The binder covers a mostly hydrophobic sheet face on coenzyme PQQ synthesis protein D (PqqD), then follows an exposed strand edge toward the neighboring helices. Every structure here, and every effect on binding, comes from computer prediction rather than experiment.

Target sequence: MQTTFSEALHSNRNRLIRRTKDAISTELDGETVILNIDTGIYSGLDQVGTTIWNTLAEPATFFNLKERIMADYEVSEQRCSDDLCAFLDELLKNRLITLDDGETA

The starting minibinder, 65 residues long: MSKEEKLKKFKELLGSERFAKLFLKIMEEQEEKGNSEIVQKLLDILENDELSSILYKYYSEKKKQ

Backbone model:
Amino acid sequence: MQTTFSEALHSNRNRLIRRTKDAISTELDGETVILNIDTGIYSGLDQVGTTIWNTLAEPATFFNLKERIMADYEVSEQRCSDDLCAFLDELLKNRLITLDDGETA
Amino acid sequence: MSKEEKLKKFKELLGSERFAKLFLKIMEEQEEKGNSEIVQKLLDILENDELSSILYKYYSEKKKQ
Repeated sequence: MQTTFSEALHSNRNRLIRRTKDAISTELDGETVILNIDTGIYSGLDQVGTTIWNTLAEPATFFNLKERIMADYEVSEQRCSDDLCAFLDELLKNRLITLDDGETA
Repeated sequence: MSKEEKLKKFKELLGSERFAKLFLKIMEEQEEKGNSEIVQKLLDILENDELSSILYKYYSEKKKQ
């Protein structure tokens, strides 16, 4: 069986996560909508998701995002990691983010 | 079409006034930038696609002060 997406992200701490070029977004009242203009899929983010998305205005690693969340929210590292991985997996599946190859051969 | 008419149409298509306001905001921002191609893609997506709405709820943990 393949390792989960979340496990793959954890095992490669150097990969940069960035917004895709096809994603446009806007924020209203602490919530965000993101639209992929190529696929037509849109996503709504709550306030925590908006915090993560705003951090990705510049490329960031998984651990950068986790540190950002834990700075603002009372959450265990394990719970944060699990939820962040699930969140990023959904964004990746919907082509809202990409993972750069942060590891060289 | 007026802003009110656009909002009503978007509410009908999206099923949410909040998302309709957000989409209107995106469209107006792209119109102000002169990005007519993106504006047309937005209209096509709203009219031709089964929109997928993904609501991400992260922890409702208490924010640090």

At the start, the binder's second and third helices cover target I24, T26, L28, V33, L35 and Y42. A binder strand pairs with the backbone of target Y42, G44 and D46, and the tail runs on to target Y73 and E74. Each design is made from the running best and compared with it, and mutations always refer to the binder.

The first design is L22->I + L51->P. All told, this variant is predicted to bind the target about as well as the start. In the second helix, I22 keeps leucine's contacts with target T26, L28 and V33 while trading E27 for E31. In the loop before the strand, P51 rests against target Y42 just as leucine does. Much the same surface stays covered, and neither mutation is kept.

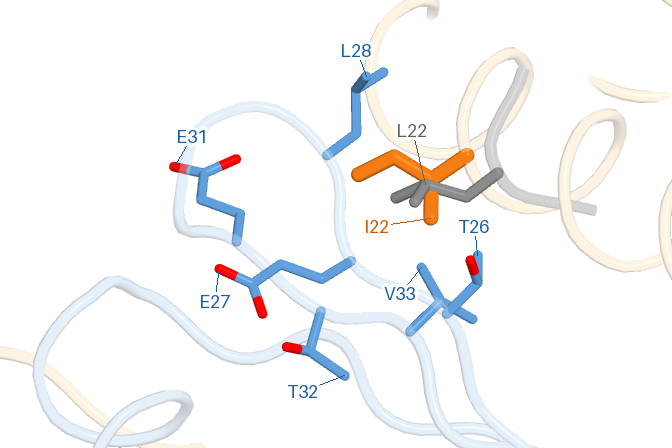
L22->I beside target T26, L28, E31 and V33, with the old side chain in gray, the new one in orange and target residues in blue. The close-ups each come from a single predicted structure, whose polar contacts are dashed; the text follows the consensus of the predictions, so the two can differ.

Applied to the running best, L22->G + I26->L favors binding in the model. Glycine has no side chain and only grazes the patch that L22 covers, while L26 keeps target I24, S25 and T26 and adds V33. Binder F19 and F23 gain backbone hydrogen bonds to target Y42. My inference is that removing bulk lets the second helix settle closer to the sheet, though the pair does not tell us which mutation matters. Both are carried forward.

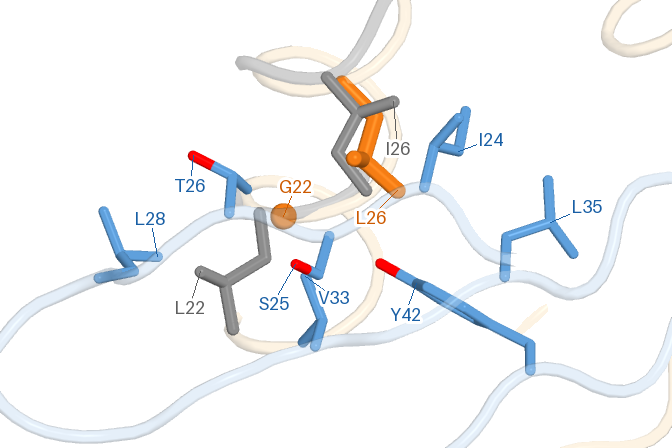
L22->G + I26->L near target I24, T26, L28, V33 and Y42.

Here S53->I raises predicted binding. Serine at this strand position hardly reaches target Y42, whereas isoleucine lies against it. A beta-branched hydrophobic residue suits both a strand and an aromatic neighbor, which is a plausible reason for the gain. Binder R18 also picks up hydrogen bonds to the backbone of target T32 and L45, and a contact with G44. I53 joins the running best.

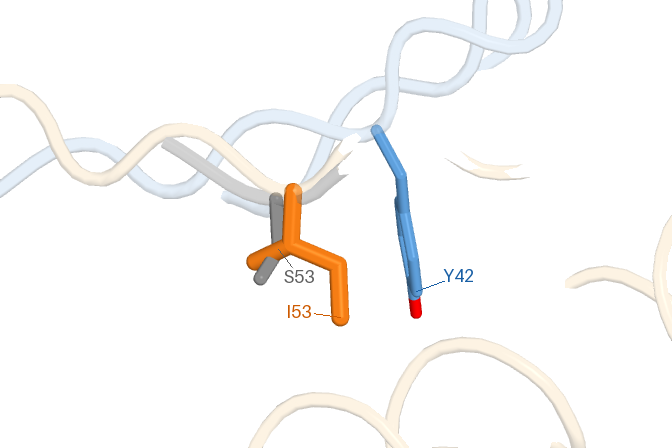
S53->I next to target Y42.

What L26->F produces is weaker predicted binding. The ring retains leucine's contacts with target I24, S25 and T26 and even reaches L35, while binder I54 loses touch with target N94. Those contacts do not clearly explain the drop, but a rigid ring may fit less well between helix and sheet than an aliphatic chain. L26 stays.

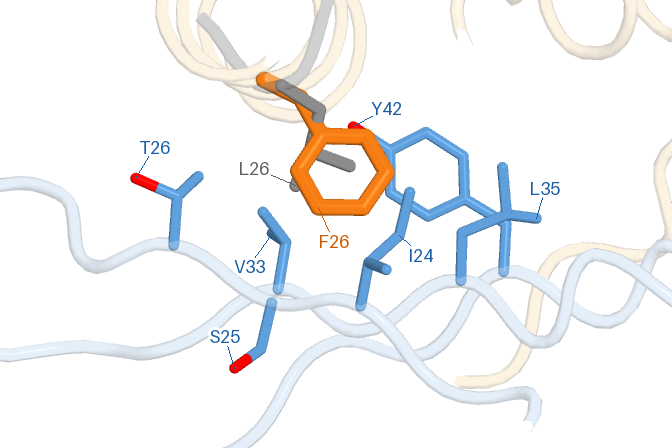
L26->F among target I24, S25, T26 and L35.

If we introduce F19->L, we can expect looser binding. From the second helix, phenylalanine spreads across target V33, Y42, S43 and G44. Leucine holds on to Y42 alone, backbone hydrogen bond included, and binder I53 slips off that same tyrosine. The site appears to need the reach of an aromatic ring, so F19 remains.

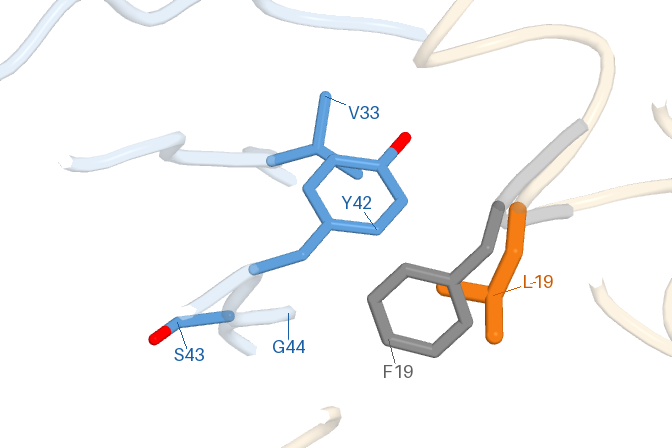
F19->L against target V33, Y42, S43 and G44.

For K57->I + E61->S, the predicted call is reduced binding. K57, just past the strand, only brushes target D46, but I57 bonds to the backbone of G44 and contacts L45, F87 and E90, which is Y56's job in the running best. Binder I53 and L55 now pair with target Y42, so the strand seems to have slid out of register. In the tail, S61 gives up glutamate's packing on target V75 and its salt bridge to R79, although it also removes a like charge near D83. Either mutation could be responsible, and both are dropped.

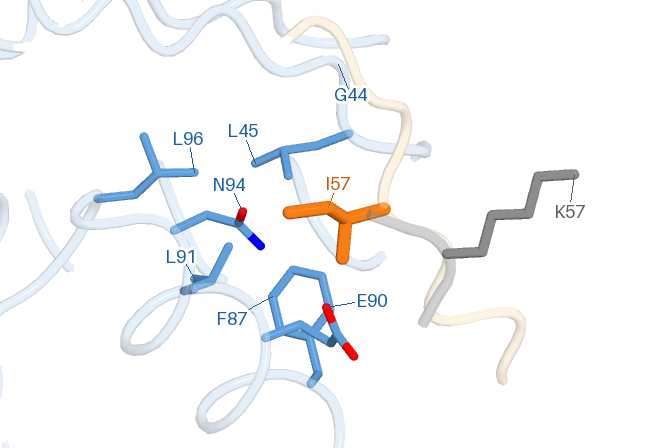
K57->I near target G44, L45, F87 and E90, with the old binder laid onto the new pose.

All told, the K41->E + E50->R variant is computed to bind much like the running best. In the third helix, E41 loses most of lysine's contact with target I37. Loop position 50 only skims target T39 and G40 with either side chain. These charge reversals sit at the rim and neither makes or breaks a salt bridge with the target, which probably explains the indifference. Neither is adopted.

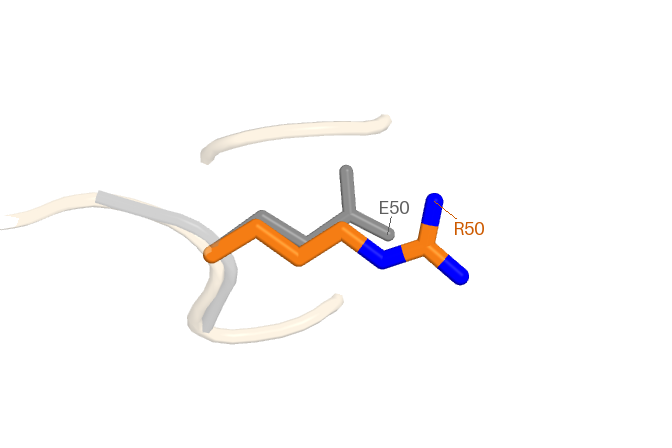
E50->R, with no target residue close enough to be drawn.

Applied to the running best, L14->R + L26->H strongly disfavors predicted binding. The model cannot place this binder with confidence, so there are no new contacts to read. Beforehand, L14 in the first helix lightly touches target Y42, and L26 sits on I24, S25 and T26. Putting a charge and a polar ring at these hydrophobic positions might upset the interface or the binder's own fold. The blame cannot be divided, and both leucines stay.

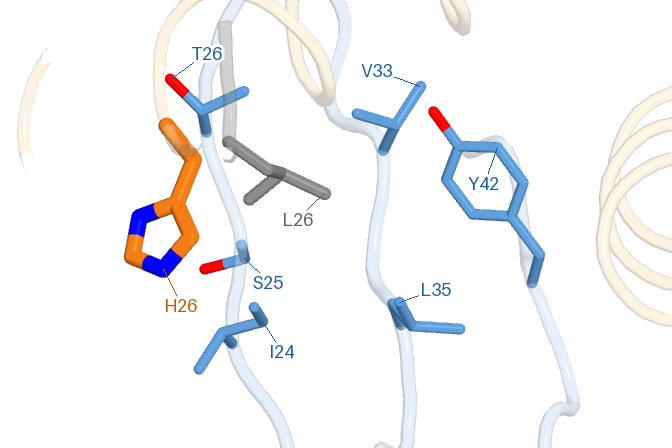
L26->H near target I24, S25 and T26, with the variant laid onto the earlier design's pose.

Here G22->I sharply lowers predicted binding. Isoleucine contacts target T26, L28, E31 and V33, far more than glycine manages, but binder R18 loses its hold on target E31, T32 and G44. Recall that I22 is tolerated in the first design, where the comparison is with leucine and position 26 is still isoleucine. In the present setting, I suspect a side chain props the helix away from its preferred seat. G22 is retained.

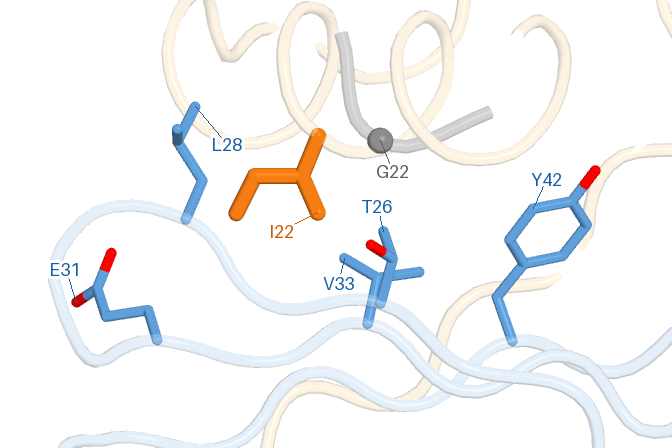
G22->I facing target T26, L28, E31 and V33.

What G22->Y + K25->T produces in the model is much weaker binding. Tyrosine lies on target L28 and V33 and hydrogen-bonds to the L28 backbone, yet the same R18 contacts disappear. One turn along the helix, T25 keeps target T26 but loses lysine's reach to L28 and the E27 backbone. The result fits the idea that position 22 has little room, though the shorter residue at 25 may contribute. Both mutations are discarded.

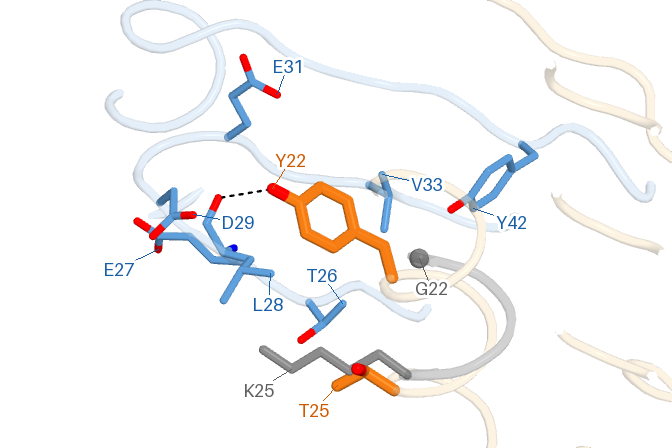
G22->Y + K25->T beside target T26, E27, L28 and V33.

If we introduce L42->M + Y56->N, the prediction is tighter binding. In the third helix, methionine covers the same target I24 and L35 as leucine. On the strand, asparagine gives up tyrosine's packing on target F87, E90 and L96 and its hydrogen bond to N94. It keeps L45, L91 and the backbone pairing with G44, and adds a hydrogen bond to S43. The contacts alone do not account for the gain, and both mutations go forward.

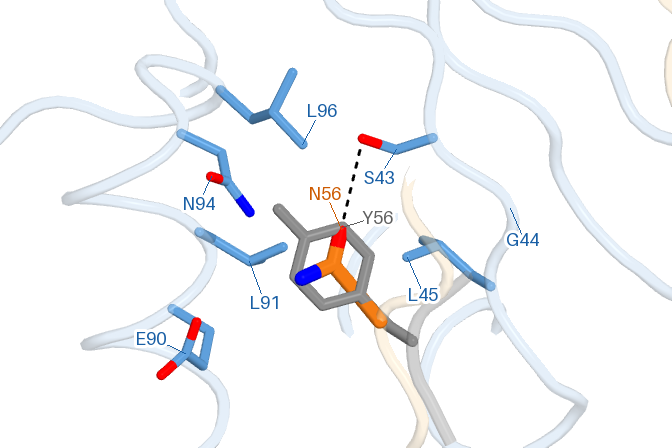
Y56->N near target S43, G44, L45, L91 and N94.

For the reversal N56->Y, the predicted call is essentially no change. Tyrosine recovers target F87, E90, L96 and N94 and loses the hydrogen bond to S43, while the G44 backbone pairing survives with either residue. Since M42 is present on both sides of this comparison, the preceding gain more likely comes from methionine, whose flexible chain may fit target I24 and L35 better. The running best keeps N56.

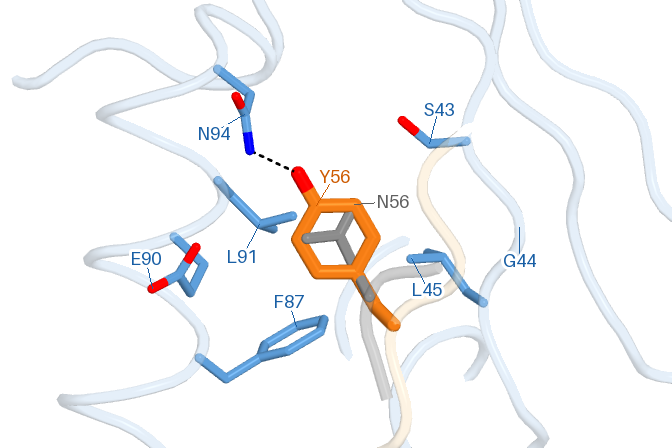
N56->Y among target S43, G44, F87, E90 and N94.

All told, the F19->W variant is expected to bind about the same. Tryptophan covers target V33, Y42, S43 and G44 as phenylalanine does, supporting the view that this site wants an aromatic ring. Binder R18 trades target E31, T32 and G44 for a salt bridge to D29 and a hydrogen bond to the L28 backbone, with no net effect. F19 stays.

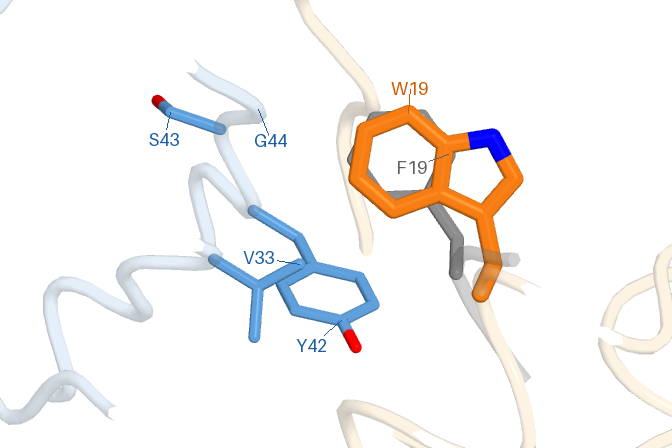
F19->W over target V33, Y42, S43 and G44.

Applied to the running best, E29->D + I53->V is roughly binding-neutral in the model. Both shorten a side chain while preserving its role: D29 in the second helix still hydrogen-bonds to target T26, and V53 still rests on Y42. Binder R18 again loses target E31, T32 and G44, so that loss alone is unlikely to explain the large drops at position 22. Neither mutation is kept.

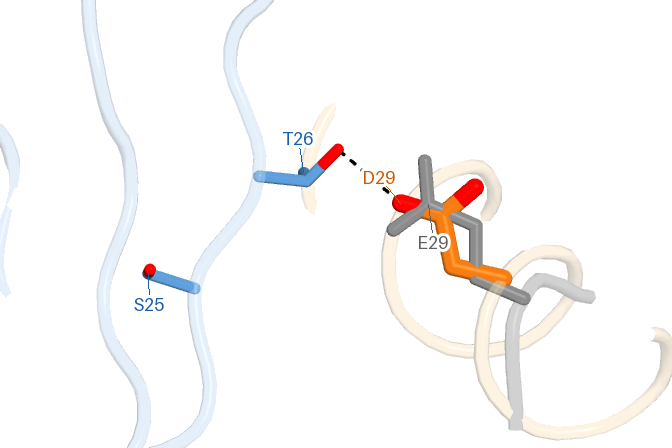
E29->D beside target S25 and T26.

Here I45->M raises predicted binding. Both residues reach from the third helix to target I37. With methionine, binder K41 gains a hydrogen bond to the I37 backbone and binder I54 touches target S43, while binder L51 and S52 lose packing on target Y42 and I41. That exchange gives no clear explanation, though an unbranched chain may adapt better to this target loop. M45 is carried forward.

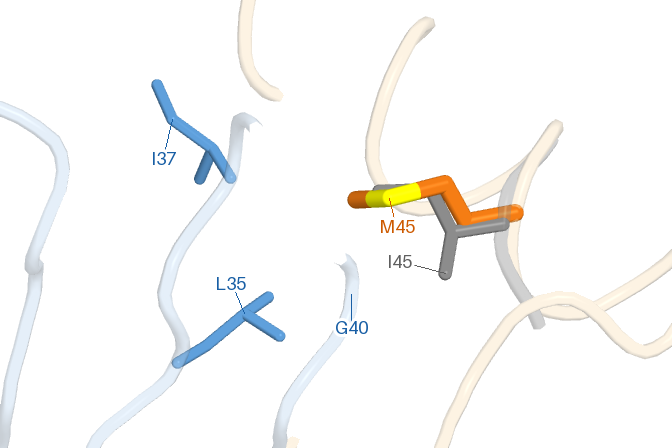
I45->M near target L35, I37 and G40.

What L26->Y + N56->S produces is far weaker predicted binding, with no placement the model trusts. Tyrosine replaces the leucine on target I24, S25 and T26, and serine shortens the residue that bonds to S43 and touches L91. Given the phenylalanine and histidine designs, the ring at 26 is a natural suspect, but serine is never tested alone. Both are rejected.

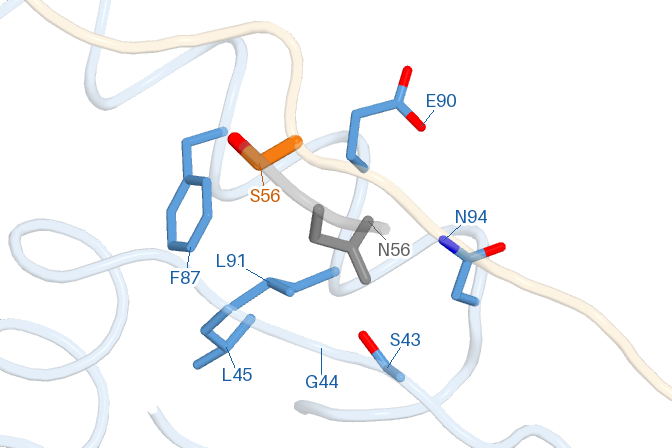
N56->S near target S43, G44 and L91, with the variant laid onto the earlier design's pose.

The best design overall carries L22->G + I26->L + L42->M + I45->M + S53->I + Y56->N. It is predicted to bind far better than the start, with a confidently modelled interface.

Final sequence: MSKEEKLKKFKELLGSERFAKGFLKLMEEQEEKGNSEIVQKMLDMLENDELSIILNKYYSEKKKQ

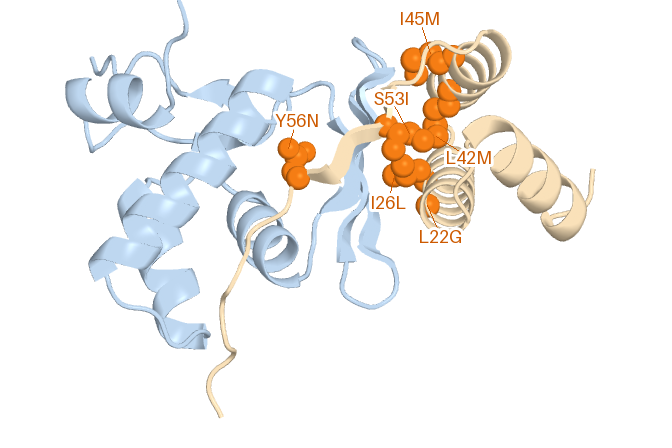
The final complex, with the target in pale blue, the binder in pale orange and side chains that differ from the start as orange spheres.

For this target, the predictions favor a helix seated close against the sheet, with an aromatic residue at binder 19 spanning target V33 to G44, glycine at 22, and leucine at 26 over target I24 to T26. They favor methionine at binder 45 beside target I37, and probably at 42 on target I24 and L35. The binder strand does best paired with target Y42 and G44, with isoleucine or valine at 53 against Y42, while 56 accepts asparagine or tyrosine. In the tail, the best model has Y58 among target V48, I52, L84 and F87. The things to avoid are bulk at 22 once the helix has settled, rings at 26, a smaller aliphatic residue at 19, and changes that may shift the strand's register.